# Substitutions in a nanobody against a BLUF domain protein

The starting design is a 115-residue nanobody that sits across helices and loops of a BLUF domain protein from Spirosoma pollinicola. All structures and binding outcomes here are computed predictions, not laboratory measurements.

Target sequence: MAHCIVYFSTSVRLFDQEDILNILQQSHQHNAQAGITGILLYMHGHIIQVVEGEQQAVVALFKRIEMDPRHKNVACVLNQSIAERLFAQWRMGYETLTTQQFGQIRTMIDVDQRLEIPAEENEPAILKTLKAFYKINHQG

Starting nanobody: QVQLVESGGGLVQAGGSLRLSCAASGFTVSSNDMYWYRQAPGKEREWVAAIKAKGGKGEYADSVKGRFTISRDNAKNTVYLQMNSLKPEDTAVYYCYVYFGDQYWGQGTQVTVSA

This is the structural model for those sequences.
């Protein structure tokens, strides 16, 4: 049993790959010490991040993320327990999204706002989608 | 101890100029991305400018592009914001910011631009 937060945000400036890797390096030791895993996906100023771990650690990390002024418009789209981690091998994986992939994720969230996630699902649909896009893009 | 101290704020007429300074201690400005933010009364804090550790080129919010210039003096461990062609809309408290293991803010310096 782990806790999971998924959020969207907008970077205050356009980051290149080096900028993102530096930001991830800055947090690497804290994530390892707190047992945090997940992925960060980026597309032209749009950030999507999945953070997984023990509930108190994930909630504390998200509060620090919300206060980080290097991004804005932080919107939490998932905040719940999950049966098992989806990104356990990643102290924070990183990939870029295509414009089409980002658009598909936004459409999925608009549908989720109108419909509740089915109670019988063990993994929320947004997490399955993000995992699939991470795998596809990591090959490239 | 990481510390950021802003100075150089004041009252200036529209069209005028000011240079803000952010004196840093406890870390090296040349090795870290440095940021300027501002907060006008009743508004959320907004990003103004950044200078990258590598390359040293400034990046700017659209509202200040072409009027403001961020720079640094590594010998003085200080970051500057040169503000030209100031407008009343630039009235705000200006803050220096760095991420160095944690988030650090200065106390801010007031800039007031009169018509």
């Amino acid at each position: 049993m782990a806790h999971c937060i998924v959020y969207f945000s907008t970077s205050v400036r356009l980051f290149d790959q080096e900028d993102i890797l530096n930001i991830l390096q800055q947090s690497h030791q804290h994530n390892a010490q707190a047992g945090i895993t997940g992925i960060l996906l980026y597309m032209h100023g749009h950030i999507i991040q999945v953070v997984e771990g023990e509930q108190q650690a994930v909630v504390a990390l998200f509060k620090r993320i919300e206060m980080d002024p290097r991004h804005k418009n932080v919107a939490c789209v998932l905040n719940q327990s999950i049966a098992e981690r989806l990104f356990a091998q990643w102290r924070m994986g990183y990939e870029t999204l295509t414009t089409q992939q980002f658009g598909q994720i936004r459409t999925m969230i608009d549908v989720d706002q109108r419909l509740e996630i089915p109670a019988e699902e063990n993994e929320p649909a947004i997490l399955k989608t993000l995992k699939a896009f991470y795998k596809i893009n990591h090959q490239g | 101890q990481v510390q950021l101290v802003e100075s150089g704020g004041g009252l200036v007429q529209a069209g005028g100029s000011l240079r803000l300074s952010c004196a840093a201690s406890g870390f090296t400005v040349s090795s870290n991305d440095m940021y300027w933010y501002r907060q006008a009364p009743g508004k959320e804090r907004e990003w103004v400018a950044a200078i990258k550790a590598k390359g040293g080129k400034g990046e700017y919010a659209d509202s200040v592009k072409g009027r403001f210039t961020i720079s640094r003096d590594n010998a003085k461990n200080t970051v500057y914001l040169q503000m030209n062609s100031l407008k009343p809309e630039d009235t705000a408290v200006y803050y220096c910011y760095v991420y160095f293991g944690d988030q650090y803010w200065g106390q801010g310096t007031q800039v007031t631009v009169s018509a």

Numbering is sequential along each chain, without an antibody scheme. The nanobody's Tyr35, Tyr37, Tyr97, Tyr99 and Trp105 gather around a target loop carrying Pro69 and Arg70. In a more polar patch, its Asp33 and Glu59 form salt bridges with target Arg13, while its Lys52 and Lys54 meet target Asp16, Glu18 and Asp19.

Each candidate is made from the best design so far, called the template, and compared with it.

## Q103R

What does an arginine do at CDR3 position 103?

Result: Computed binding goes down sharply with Q103R. Gln103 only brushes target Arg64, Met67, Asp68 and Pro69, yet the candidate has no reliable placement. Repulsion from Arg64 is one possible cause.

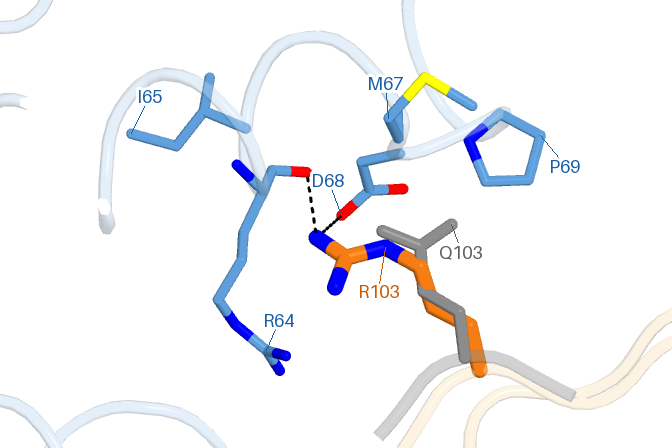
Q103R, with the old side chain gray, the new one orange, and target Arg64, Ile65, Met67, Asp68 and Pro69 blue. The close-ups each come from a single predicted structure, whose polar contacts are dashed; the text counts only contacts that most of the models share.

## Y97R

Can arginine replace Tyr97 in CDR3?

Result: Y97R comes out far behind in the prediction. The tyrosine rests against target Pro69 and Arg70, whereas the candidate finds no convincing fit. Losing a ring and adding positive charge near Arg70 may both hurt.

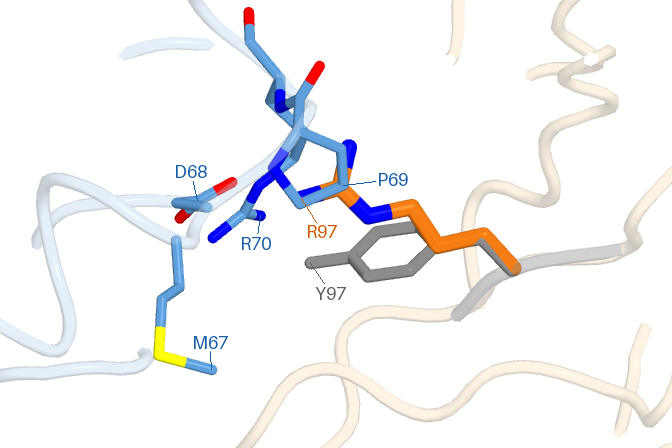
Y97R overlaid on the template's pose, beside target Met67, Asp68, Pro69 and Arg70.

## Q103E

How does a negative charge fare at position 103?

Result: The modelled interface deteriorates badly with Q103E. Glutamine's light contacts give way to an uncertain binding position. Since both charges fare poorly, this spot near target Arg64 and Asp68 may prefer a neutral residue.

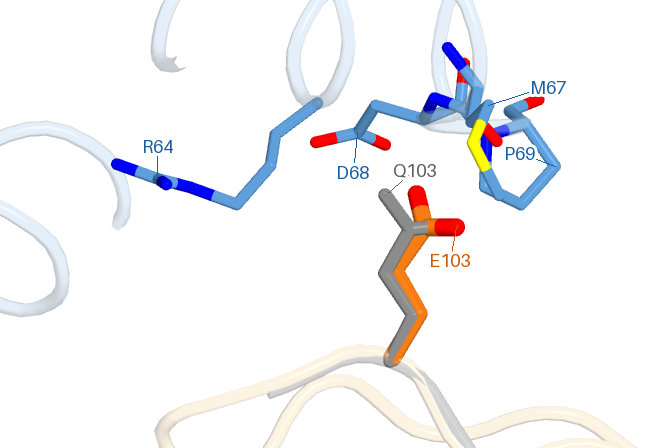
Q103E overlaid on the template's pose, near target Arg64, Met67, Asp68 and Pro69.

## A50D

What happens when Ala50 in CDR2 becomes aspartate?

Result: Computed binding goes up, and A50D enters the template. Alanine hardly reaches target Arg13, but aspartate forms a salt bridge with it. The nanobody's Asp33 and Glu59 lose their own bridges to Arg13, Asp33 gains a hydrogen bond to target Asn22, and nanobody Lys52 no longer sits close to Arg13's like charge. One well-placed acid seems to serve better than the previous two.

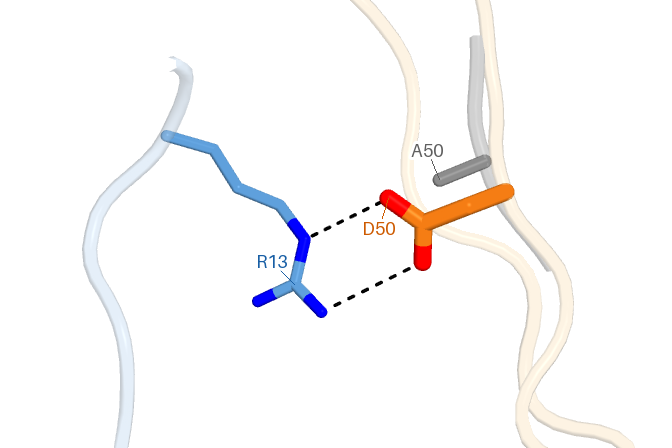
A50D beside target Arg13.

## D50Y

Does tyrosine suit the same position?

Result: D50Y falls far behind in the prediction. Tyrosine lies against target Arg13 and hydrogen-bonds to it and to target Asp19, while nanobody Glu59 regains its salt bridge. These gains apparently cannot replace the Asp50 bridge and the lost hydrogen bond to target Asn22.

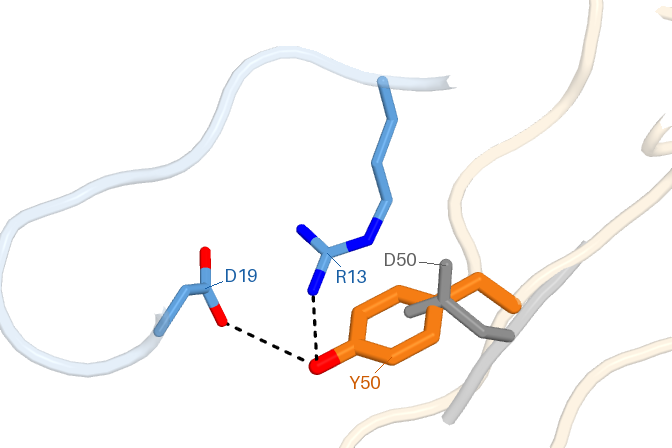
D50Y with target Arg13 and Asp19.

## G101D/Q103M

What do an aspartate and a methionine do together in CDR3?

Result: The modelled interface improves, so G101D/Q103M is carried forward. In the A50D template, Gln103 hydrogen-bonds to the backbone of target Arg64 and leans on Met67 and Asp68. Methionine gives up that bond but fits its flexible, nonpolar chain against all three. Asp101 grazes target His30 and Arg64, where glycine has no lasting contact. Neither substitution can be credited alone.

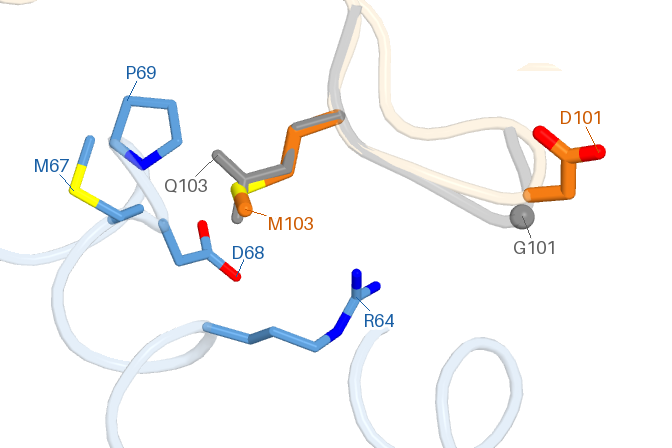
G101D/Q103M near target Arg64, Met67, Asp68 and Pro69.

## Y97R on the updated template

Does arginine at position 97 behave differently in these surroundings?

Result: Y97R again sends computed binding steeply down. The template holds Tyr97 against target Pro69, but the candidate cannot be placed with confidence. The difficulty probably lies with arginine at this site.

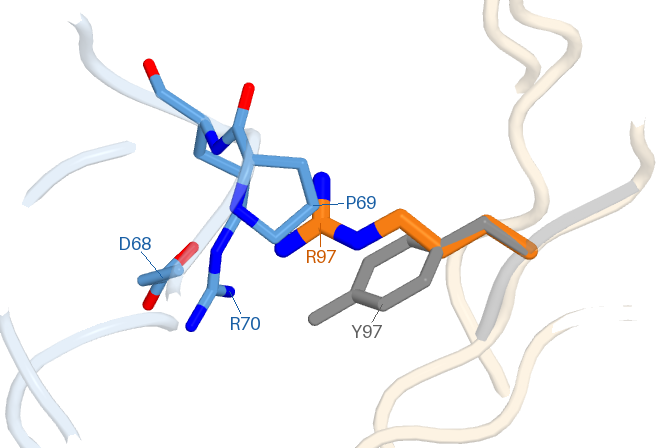
Y97R overlaid on the template's pose, with target Asp68, Pro69 and Arg70.

## D50A/F100Y

What if position 50 returns to alanine while Phe100 in CDR3 becomes tyrosine?

Result: D50A/F100Y comes out behind in the prediction. Tyr100 skims target Gln26, where phenylalanine has no regular partner. Position 50 loses its salt bridge, and target Arg13 pairs again with nanobody Asp33 and Glu59. Given the earlier A50D result, the reversion is the likelier cause.

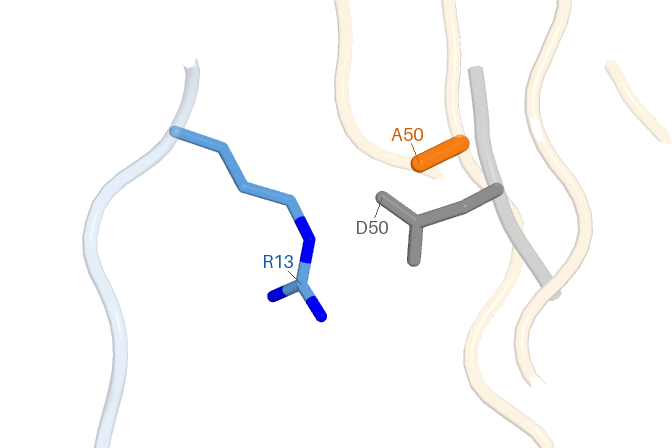
D50A next to target Arg13.

## Y35D/M103V

How do aspartate at CDR1 position 35 and valine at 103 perform?

Result: With Y35D/M103V, the modelled interface deteriorates severely. In the template, Tyr35 lies against target Arg70 and Met103 spans target Arg64, Met67 and Asp68. No dependable arrangement emerges with the shorter side chains, and either could be responsible.

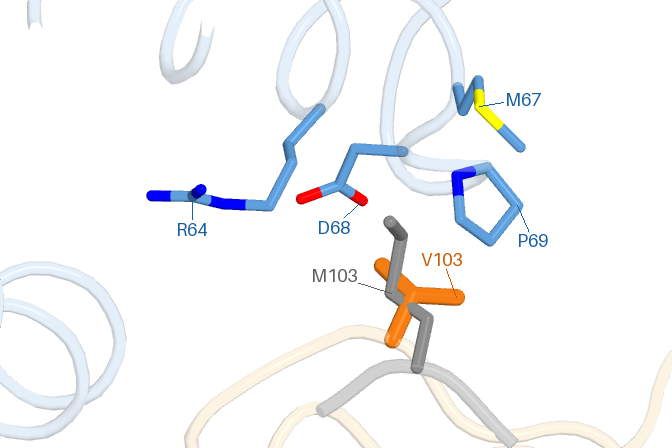
M103V among target Arg64, Met67, Asp68 and Pro69.

## Y97I

Can a branched hydrophobic residue stand in for Tyr97?

Result: Computed binding goes down a long way with Y97I. Isoleucine still touches target Pro69, but nanobody Lys52 loses its bridge to target Glu18, and Met103 its contact with target Arg64. Aromatic faces stack well on proline, so hydrophobicity alone may be insufficient.

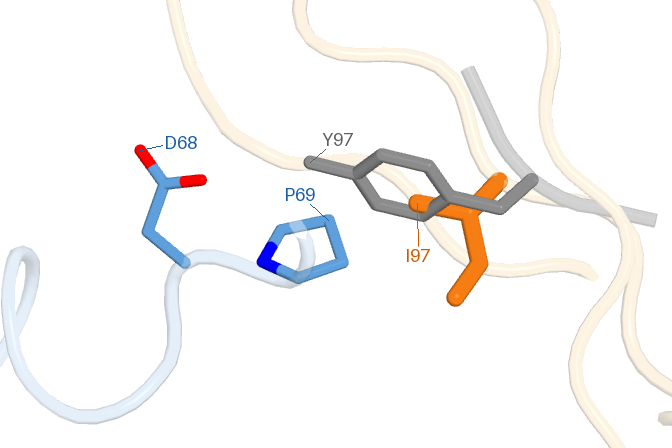
Y97I beside target Asp68 and Pro69.

## Y99I

What does the same exchange do farther along CDR3?

Result: Y99I ends up behind in the prediction. Tyrosine rests on target Gln26 and hydrogen-bonds to target Arg64, while isoleucine contacts target Arg70 instead. The ring's reach and its hydroxyl are plausibly what is missed.

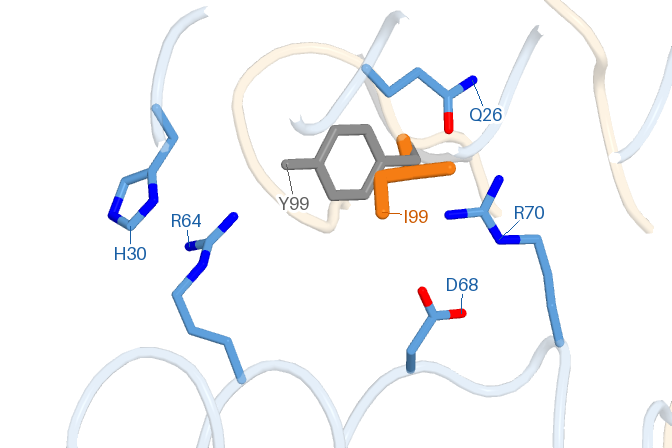
Y99I with target Gln26, His30, Arg64, Asp68 and Arg70.

## Y97W

How does position 97 respond to a larger ring system?

Result: The modelled interface improves, and Y97W joins the template. Tyrosine covers only target Pro69 at this stage, whereas tryptophan covers Arg70 too. Its broader face probably suits the neighboring proline and arginine.

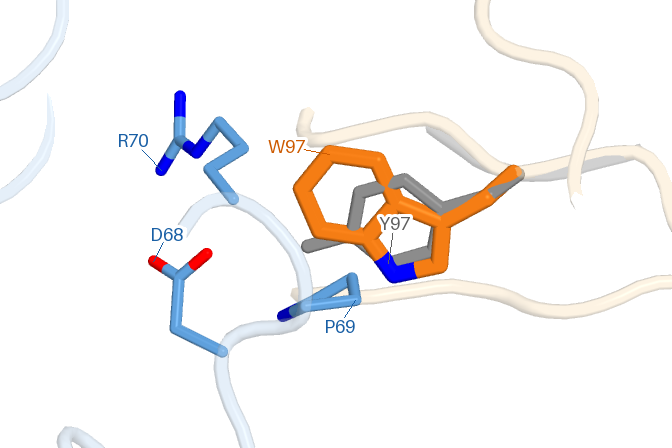
Y97W beside target Asp68, Pro69 and Arg70.

## D50W/D102V

What follows when two aspartates become hydrophobic?

Result: D50W/D102V lands far behind in the prediction. Trp50 lies against target Arg13 and Asp19 but cannot form Asp50's salt bridge. In CDR3, Asp102 bridges to target Arg64, while valine makes no consistent contact. The lost charge pairs are a likely cause, though their shares cannot be separated.

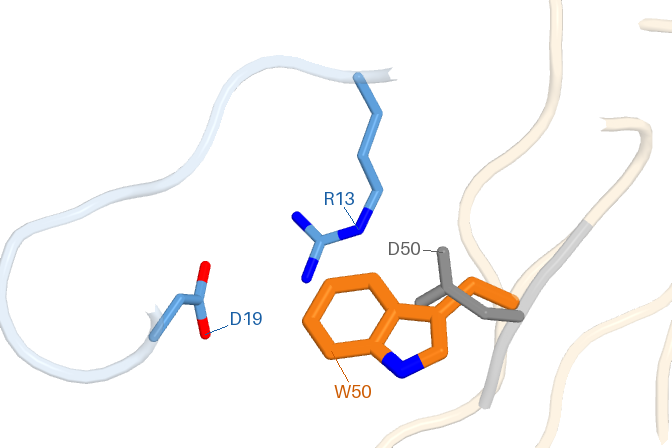
D50W near target Arg13 and Asp19.

## A53G/W97Y

What comes of glycine at CDR2 position 53, with tyrosine restored at 97?

Result: Computed binding goes down with A53G/W97Y. Neither residue at 53 steadily engages the target, and Tyr97 keeps target Pro69 but loses Arg70. This agrees with a preference for tryptophan, although glycine may also loosen CDR2.

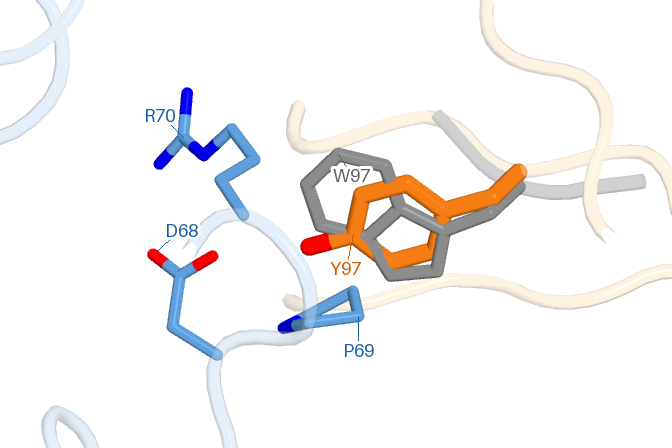
W97Y with target Asp68, Pro69 and Arg70.

## K52R

Does it matter which positive residue occupies CDR2 position 52?

Result: K52R leaves computed binding about level, and the template keeps lysine. Both side chains bridge to target Asp16, Glu18 and Asp19, and both sit near the like charge of Arg13. Charge seems to matter more here than shape.

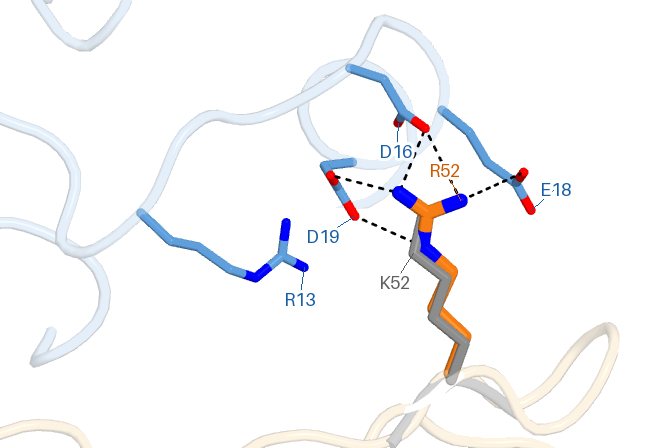
K52R among target Arg13, Asp16, Glu18 and Asp19.

## The final design: A50D/Y97W/G101D/Q103M

The best design comes out far ahead of the starting nanobody in the prediction, with a confidently modelled interface.

Final sequence: QVQLVESGGGLVQAGGSLRLSCAASGFTVSSNDMYWYRQAPGKEREWVADIKAKGGKGEYADSVKGRFTISRDNAKNTVYLQMNSLKPEDTAVYYCWVYFDDMYWGQGTQVTVSA

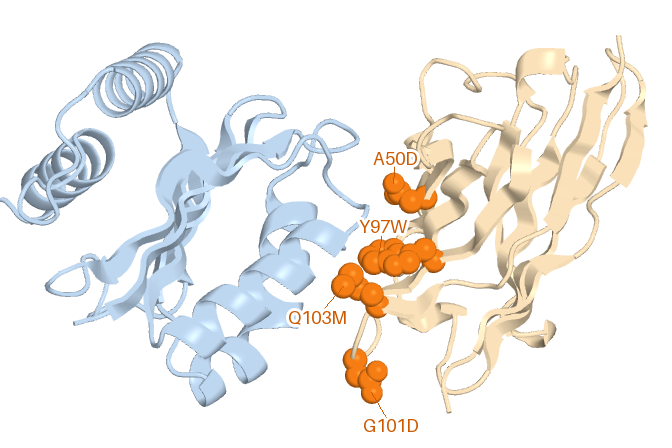
The final complex, with the target pale blue, the nanobody pale orange and the side chains changed from the start as orange spheres.

## What this target wants from a binder

The predictions favor aromatic residues around target Pro69 and Arg70. Tryptophan is the best residue tried at nanobody position 97, accompanied by Tyr35, Tyr37 and Trp105, while Tyr99 reaches target Gln26. They also favor complementary charges: aspartate at 50 for target Arg13, lysine or arginine at 52 for the target's acidic cluster, and probably aspartate at 102 for target Arg64. Neutral methionine appears to suit position 103, though its gain is seen only together with Asp101.

The same predictions argue against arginine or glutamate at 103, arginine or isoleucine at 97, isoleucine at 99, bulky aromatics at 50, and shortening positions 35 and 103 together.